Student: A phenylalanine sits on a helix at the site of this target, a tetratricopeptide repeat protein from Streptomyces decoyicus. What are the starting sequences?

Target: MAASSLDNGSTLSSRHQLGRFLAVAGHAEEALRELRDVISEQEQLHGPDHPRTFDTCYDHACVTGVVCHPRQSRPLLLALERDCRRVLGDEHAQTVRVRERLAAGERPWNASGDE

Starting binder, 64 residues: MDRALEIAKKIKKFFEELKNGGNAKEILKEAVELLKEFKKDEEDPEIQKQLDAMLDVFEEKLKQ

A model of the two together, with the target as the first chain:
């Protein structure tokens, strides 16, 4: 019966994109709720150390900076960079993306540019 | 109500219908049509890019 849960797993990327859409459309608090729900299901499906989970965590961290303050995203991004580096390696595209976001500091996050 | 929030709620309802065993092809077609209609009126290029990203995902699922 995991098939119906895996069917929901195949829609997780669509729900992740919905979260990004909401953030870009100016609904950052709704975006944060959507991304949080997606992360929870991704962790149940394939764990916290999966590249797709990292991808959603990145967006969640960035949207947290929009909802609260850019400084609020930094500790989340630091933890994510450490996990990405440990699991995927220092030169992996996801690790590099998080590192570059950290280097940008308080510059506004652009969901389209950080794809 | 903001159109973006309204669209998001409809898309989430489509996801619930899929979870409950609804006709996946019909549901995905409705979602694609909804997103295309919203895109026609959207002038913000950043929002258009995200709509295109969602459309790409849904249309790829329809091919399967």

Tutor: That residue is the target's Phe21. Nearby are its nonpolar Leu18, Val24 and Ala25 and its polar Ser14, Gln17 and Arg20. The three-helix binder meets them mainly through helices 1 and 3. All structures and binding effects here are computed, not measured. Each mutant is made from, and compared with, the best design so far.

Student: What do F38Q and F58K do to the binder?

Tutor: The mutant is predicted to bind much more weakly and has no reliable pose. Phe38, on helix 2, had rested on the target's Phe21, and Phe58, on helix 3, on its Ser14. Polar replacements may disrupt both the interface and the binder's core.

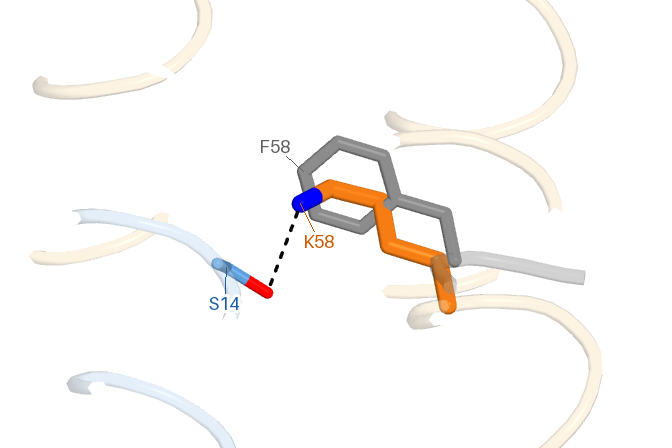
F58K beside target Ser14, with the old side chain gray, the new one orange and target residues blue. The close-ups each come from a single predicted structure, whose polar contacts are dashed; some don't hold up in repeat predictions, and the text doesn't count them.

Student: What about I47F, on helix 3?

Tutor: Weaker binding is predicted. Ile47 touches the target's Phe21, Val24 and Ala25, whereas the ring reaches only the last two. The binder's Phe38 and Gln50 also lose Phe21, which suggests that the extra bulk disturbs packing around it.

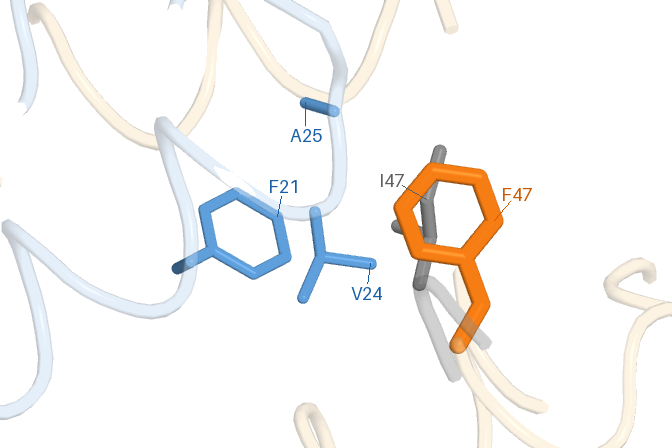
I47F with target Phe21, Val24 and Ala25.

Student: And M54L with K61M, further along that helix?

Tutor: This pair is predicted to bind more tightly and becomes the best design so far. Leu54 keeps methionine's contacts with the target's Gln17, Leu18 and Phe21. Met61 adds target Leu6 to lysine's contact with Ser10, and binder Gln64 gains a hydrogen bond to that serine. Less flexibility at 54 or more nonpolar surface at 61 could be responsible.

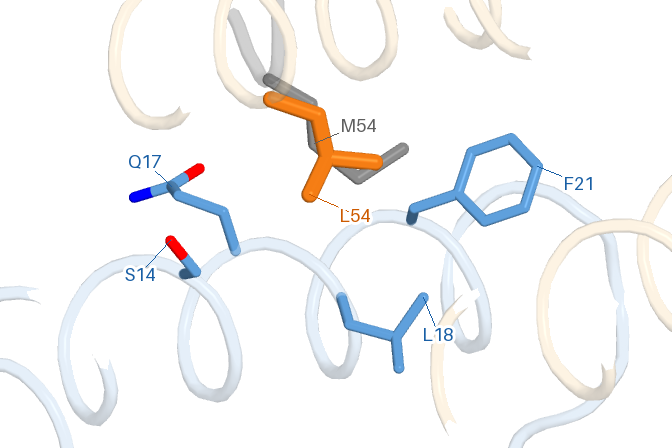
M54L with target Ser14, Gln17, Leu18 and Phe21.

Student: How do L5E and Q50D fare?

Tutor: They are predicted to bind far more weakly. On helix 1, Glu5 only grazes the target's His27, where leucine had packed against His27 and Glu30. Asp50 trades a hydrogen bond to target Arg20 for a salt bridge but loses Phe21, and binder Ile47 loses Phe21 and Ala25. Lost packing may outweigh the new contacts, and Glu5 may also repel Glu30.

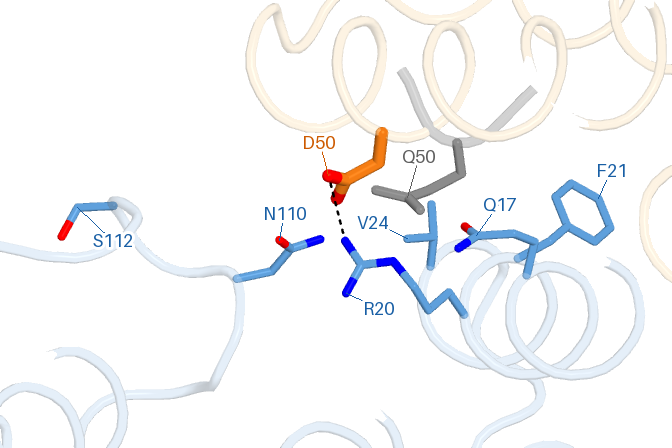
Q50D with target Gln17, Arg20, Phe21 and Val24.

Student: What happens with I7F, on helix 1?

Tutor: The prediction is tighter binding, so it is carried forward. Ile7 has no lasting contact with the target, but Phe7 reaches its Phe21, and packing between the rings plausibly explains the gain. The binder's Ala8 picks up target Leu18, while its Leu54 shifts from Leu18 and Phe21 to Ser14.

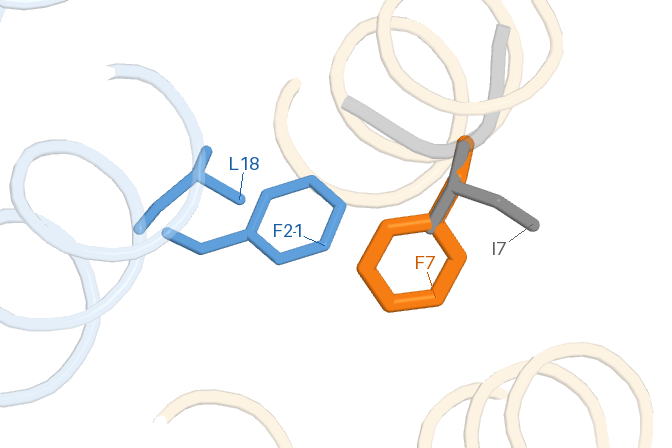
I7F with target Leu18 and Phe21.

Student: And L5F with L18I, both on the binder's helix 1?

Tutor: Predicted binding is about the same, so neither is kept. Phe5 adds the target's Glu30 to leucine's contact with His27, and Ile18 settles against target Thr11, which leucine only brushed. Extra contact at these edges seems to add little.

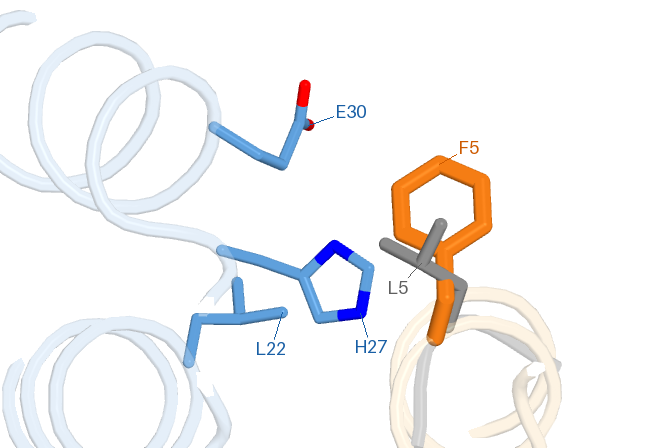
L5F with target Leu22, His27 and Glu30.

Student: What comes of I47V with K49L?

Tutor: Little change in binding is expected, and the pair is set aside. Val47 retains the target's Phe21, Val24 and Ala25, so a smaller branched side chain apparently fits. Leu49 hardly reaches Ser112, the target loop residue that lysine lay against.

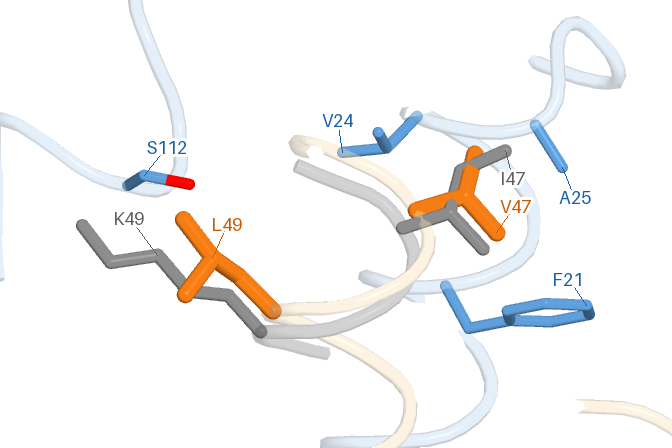
I47V and K49L with target Phe21, Val24, Ala25 and Ser112.

Student: What about L54V?

Tutor: It is predicted to bind much more weakly. Leu54 spans the target's Ser14 and Gln17, while valine touches only Gln17. Valine is shorter and branches next to the backbone, so it may leave a gap and suit the helix less well.

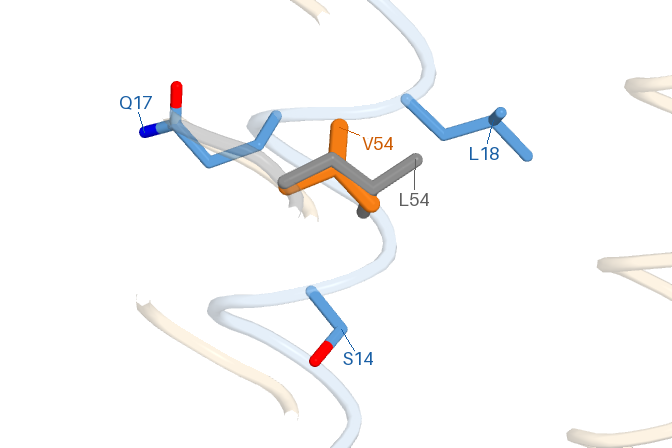
L54V with target Ser14, Gln17 and Leu18.

Student: And Q50W with Q64K?

Tutor: Far weaker binding is predicted, with no dependable placement on the target. Gln50 had hydrogen-bonded to target Arg20 and packed against Phe21 and Val24, while the terminal Gln64 bonded to Ser10. Tryptophan may be too large for that space, but lysine's share of the loss is unknown.

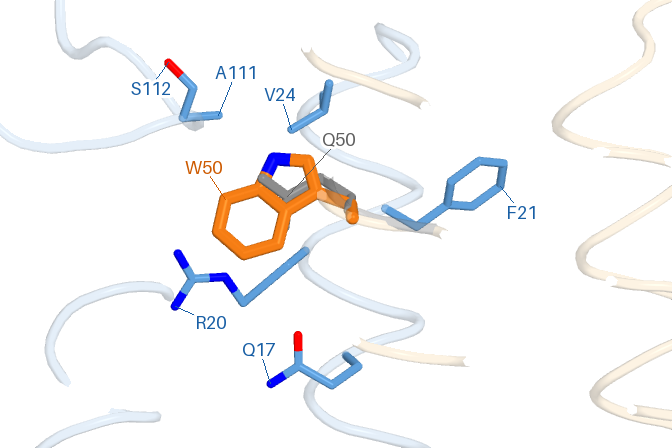
Q50W with target Gln17, Arg20, Phe21 and Val24.

Student: How about Q50E with V57I?

Tutor: The mutant is predicted to bind more tightly and is now the best design so far. Glu50 keeps glutamine's packing, forms a salt bridge with the target's Arg20 and adds hydrogen bonds to its Gln17. Ile57 extends valine's contacts with target Ser13 and Ser14 to Gln17, which binder Ala53 now touches too. Unlike aspartate, glutamate seems long enough to pair with Arg20 while staying on Phe21, though either mutation could supply the gain.

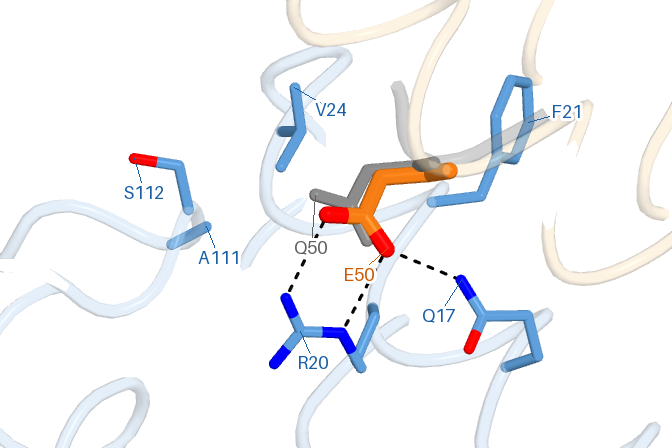
Q50E with target Gln17, Arg20, Phe21 and Val24.

Student: What do A8W and I47F do together?

Tutor: They are predicted to bind much more weakly, and the pose is uncertain. The binder's small Ala8 had nestled against target Leu18 and Leu22, where tryptophan probably lacks room. I47F was unfavorable alone, so both may contribute.

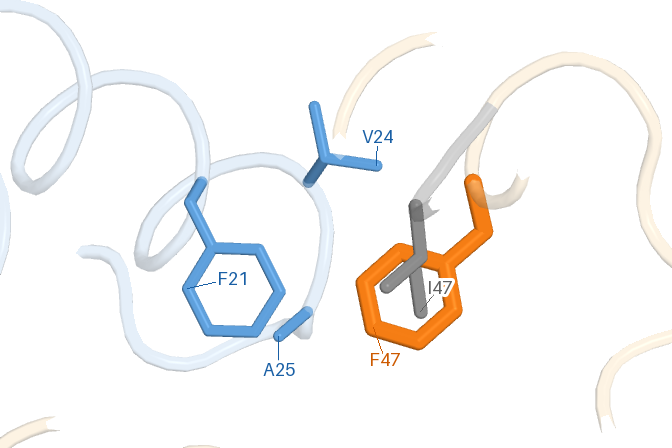
I47F with target Phe21, Val24 and Ala25.

Student: And I47Y with L51R?

Tutor: Predicted binding is far weaker. Tyr47 keeps the target's Phe21, Val24 and Ala25, and Arg51 still touches Phe21, so their contacts don't explain it. Elsewhere, packing rearranges and the binder's Lys49 and Glu50 each lose a hydrogen bond. Crowding, or a charge buried beside Phe21, could be the cause.

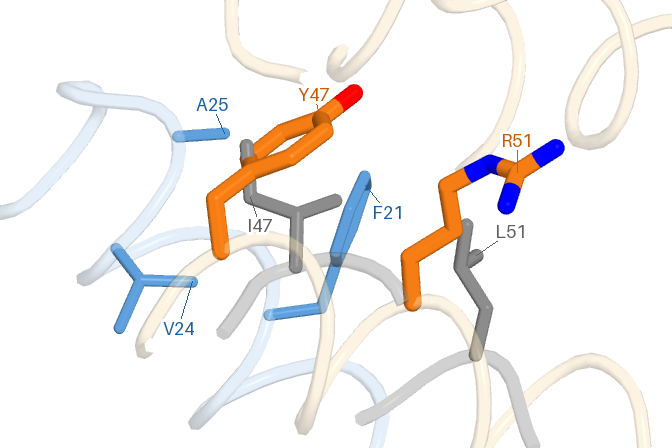
I47Y and L51R with target Phe21, Val24 and Ala25.

Student: What about D2Y, in the binder's opening loop?

Tutor: It is predicted to bind about as tightly and is not adopted. Asp2 hydrogen-bonds to the target's His27, while tyrosine finds no stable partner. That bond therefore looks dispensable.

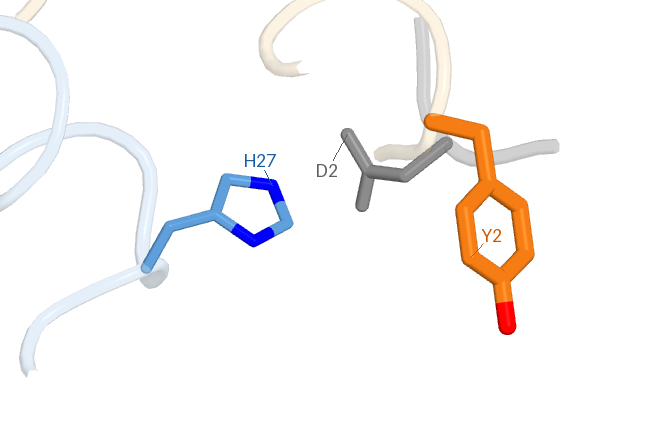
D2Y with target His27.

Student: And D2H with F7D?

Tutor: This mutant is predicted to bind much more weakly, without a trustworthy pose. Since Asp2's bond to target His27 appears optional, the likelier cause is putting a charge where the binder's Phe7 met the target's Phe21. The pair doesn't isolate that effect, though.

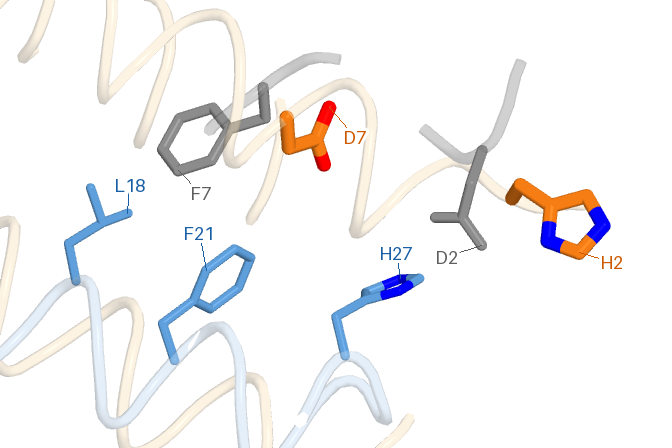
F7D and D2H with target Leu18, Phe21 and His27.

Student: How does L51W with Q64K turn out?

Tutor: Much weaker binding is expected, and no convincing pose emerges. Binder Leu51 had packed against the target's Phe21, while Gln64 only skimmed its Asp7 and Ser10. Crowding by tryptophan is plausible, but Q64K appears in both tryptophan mutants at 50 and 51 and cannot be cleared.

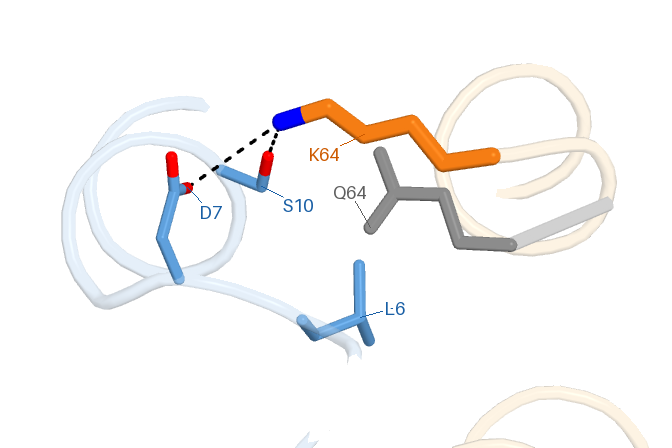
Q64K with target Leu6, Asp7 and Ser10.

Student: What about F15D with I57S?

Tutor: The pair is predicted to bind more weakly. The binder's Phe15, on helix 1, covers target Ser14, Arg15 and Leu18, while aspartate keeps only Arg15, with a salt bridge. Ser57 swaps packing along target Ser13, Ser14 and Gln17 for a hydrogen bond to Ser14, and binder Glu50 loses its bonds to Gln17. The new polar links apparently cannot repay these losses.

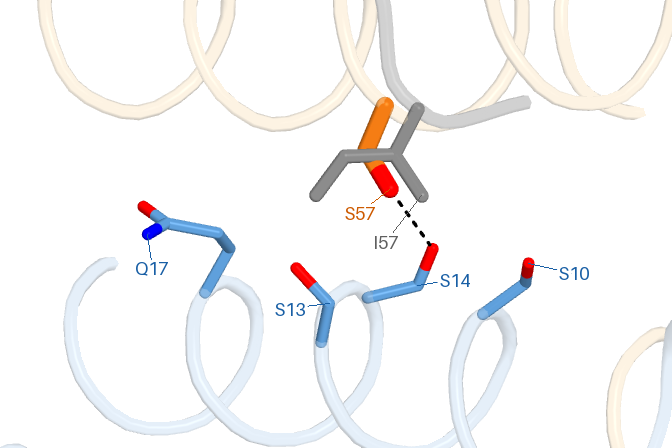
I57S with target Ser10, Ser13, Ser14 and Gln17.

Student: And L54T?

Tutor: Binding is predicted to be far weaker. Threonine loses the target's Ser14 and scarcely reaches its Gln17. Like valine, it is short and branched near the backbone, which suggests that this position needs the reach of leucine or methionine.

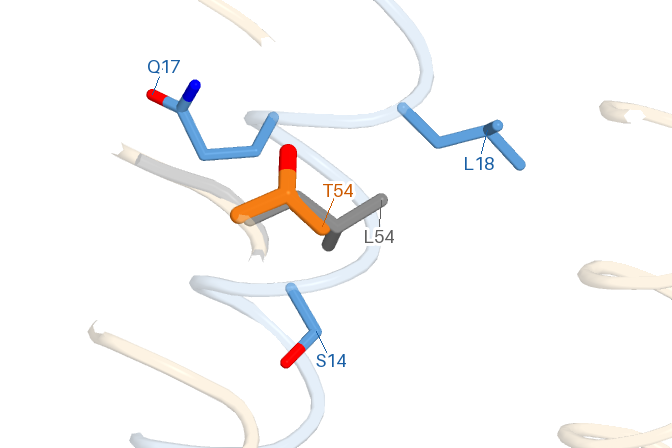
L54T with target Ser14, Gln17 and Leu18.

Student: What do L5I and K49R do?

Tutor: They leave predicted binding essentially unchanged and are not kept. Ile5 touches the target's His27 and Glu30 as leucine does. Arg49 lies against target Ser112 without lysine's hydrogen bond to its backbone, so that bond seems to matter little.

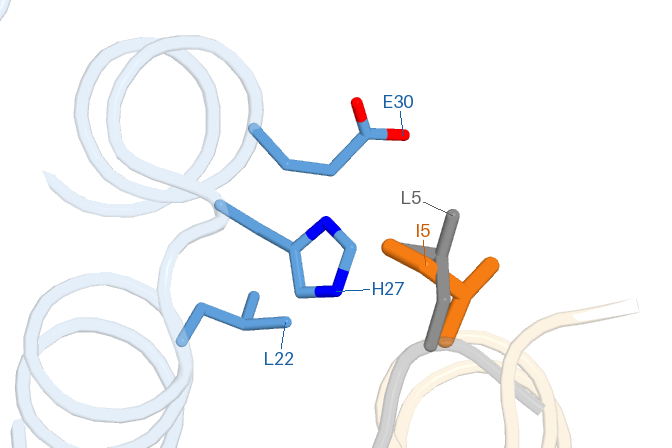
L5I with target Leu22, His27 and Glu30.

Student: And A4E with E50Q?

Tutor: Similar binding is predicted, so the best design so far stands. On helix 1, Glu4 adds the target's Ala25 and His27 to alanine's contact with Phe21. Gln50 gives up the salt bridge but hydrogen-bonds to target Gln17, Arg20 and Ser112. The charge at 50 may be optional, unless Glu4 makes up for its loss.

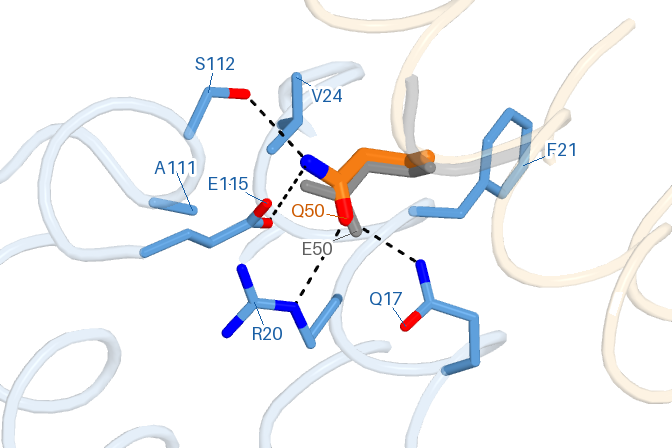
E50Q with target Gln17, Arg20, Phe21, Val24 and Ser112.

Student: Which design is best overall?

Tutor: The one carrying I7F, Q50E, M54L, V57I and K61M. It is predicted to bind much more tightly than the start, with a confidently modelled interface.

Its sequence is: MDRALEFAKKIKKFFEELKNGGNAKEILKEAVELLKEFKKDEEDPEIQKELDALLDIFEEMLKQ

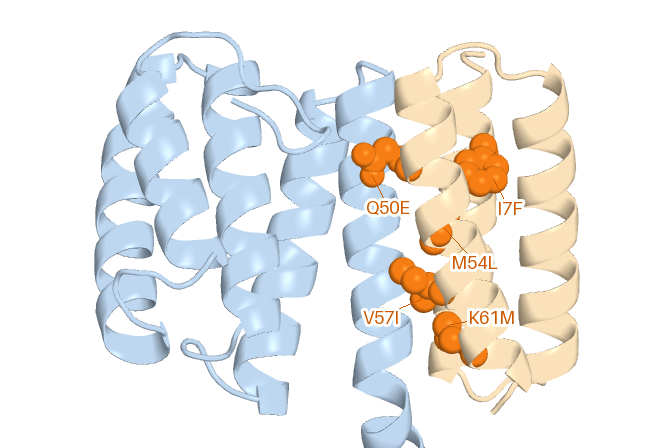
The final complex, with the target pale blue, the binder pale orange and the side chains from I7F, Q50E, M54L, V57I and K61M as orange spheres.

Student: So what does this target want from a binder?

Tutor: The predictions favor a snug nonpolar enclosure for the target's Phe21: on the binder, phenylalanine at 7 and 38, isoleucine or valine at 47 and leucine at 51. Binder Ala8 and Phe15 cover target Leu18. Along the polar stretch from Ser10 to Gln17, the favored binder residues are also nonpolar: Leu54, Ile57, Phe58 and Met61. Position 50 suits glutamate or glutamine, long enough to pack on Phe21 while bonding to Gln17 and Arg20. Binder positions 2, 5 and 49 tolerate some variation.

The clearest things to avoid are phenylalanine at 47 and short, branched residues at 54. Evidence from paired mutations also argues against tryptophan at 8, 50 or 51, against charges replacing the nonpolar residues around Phe21, and against trading broad packing for a single salt bridge or hydrogen bond.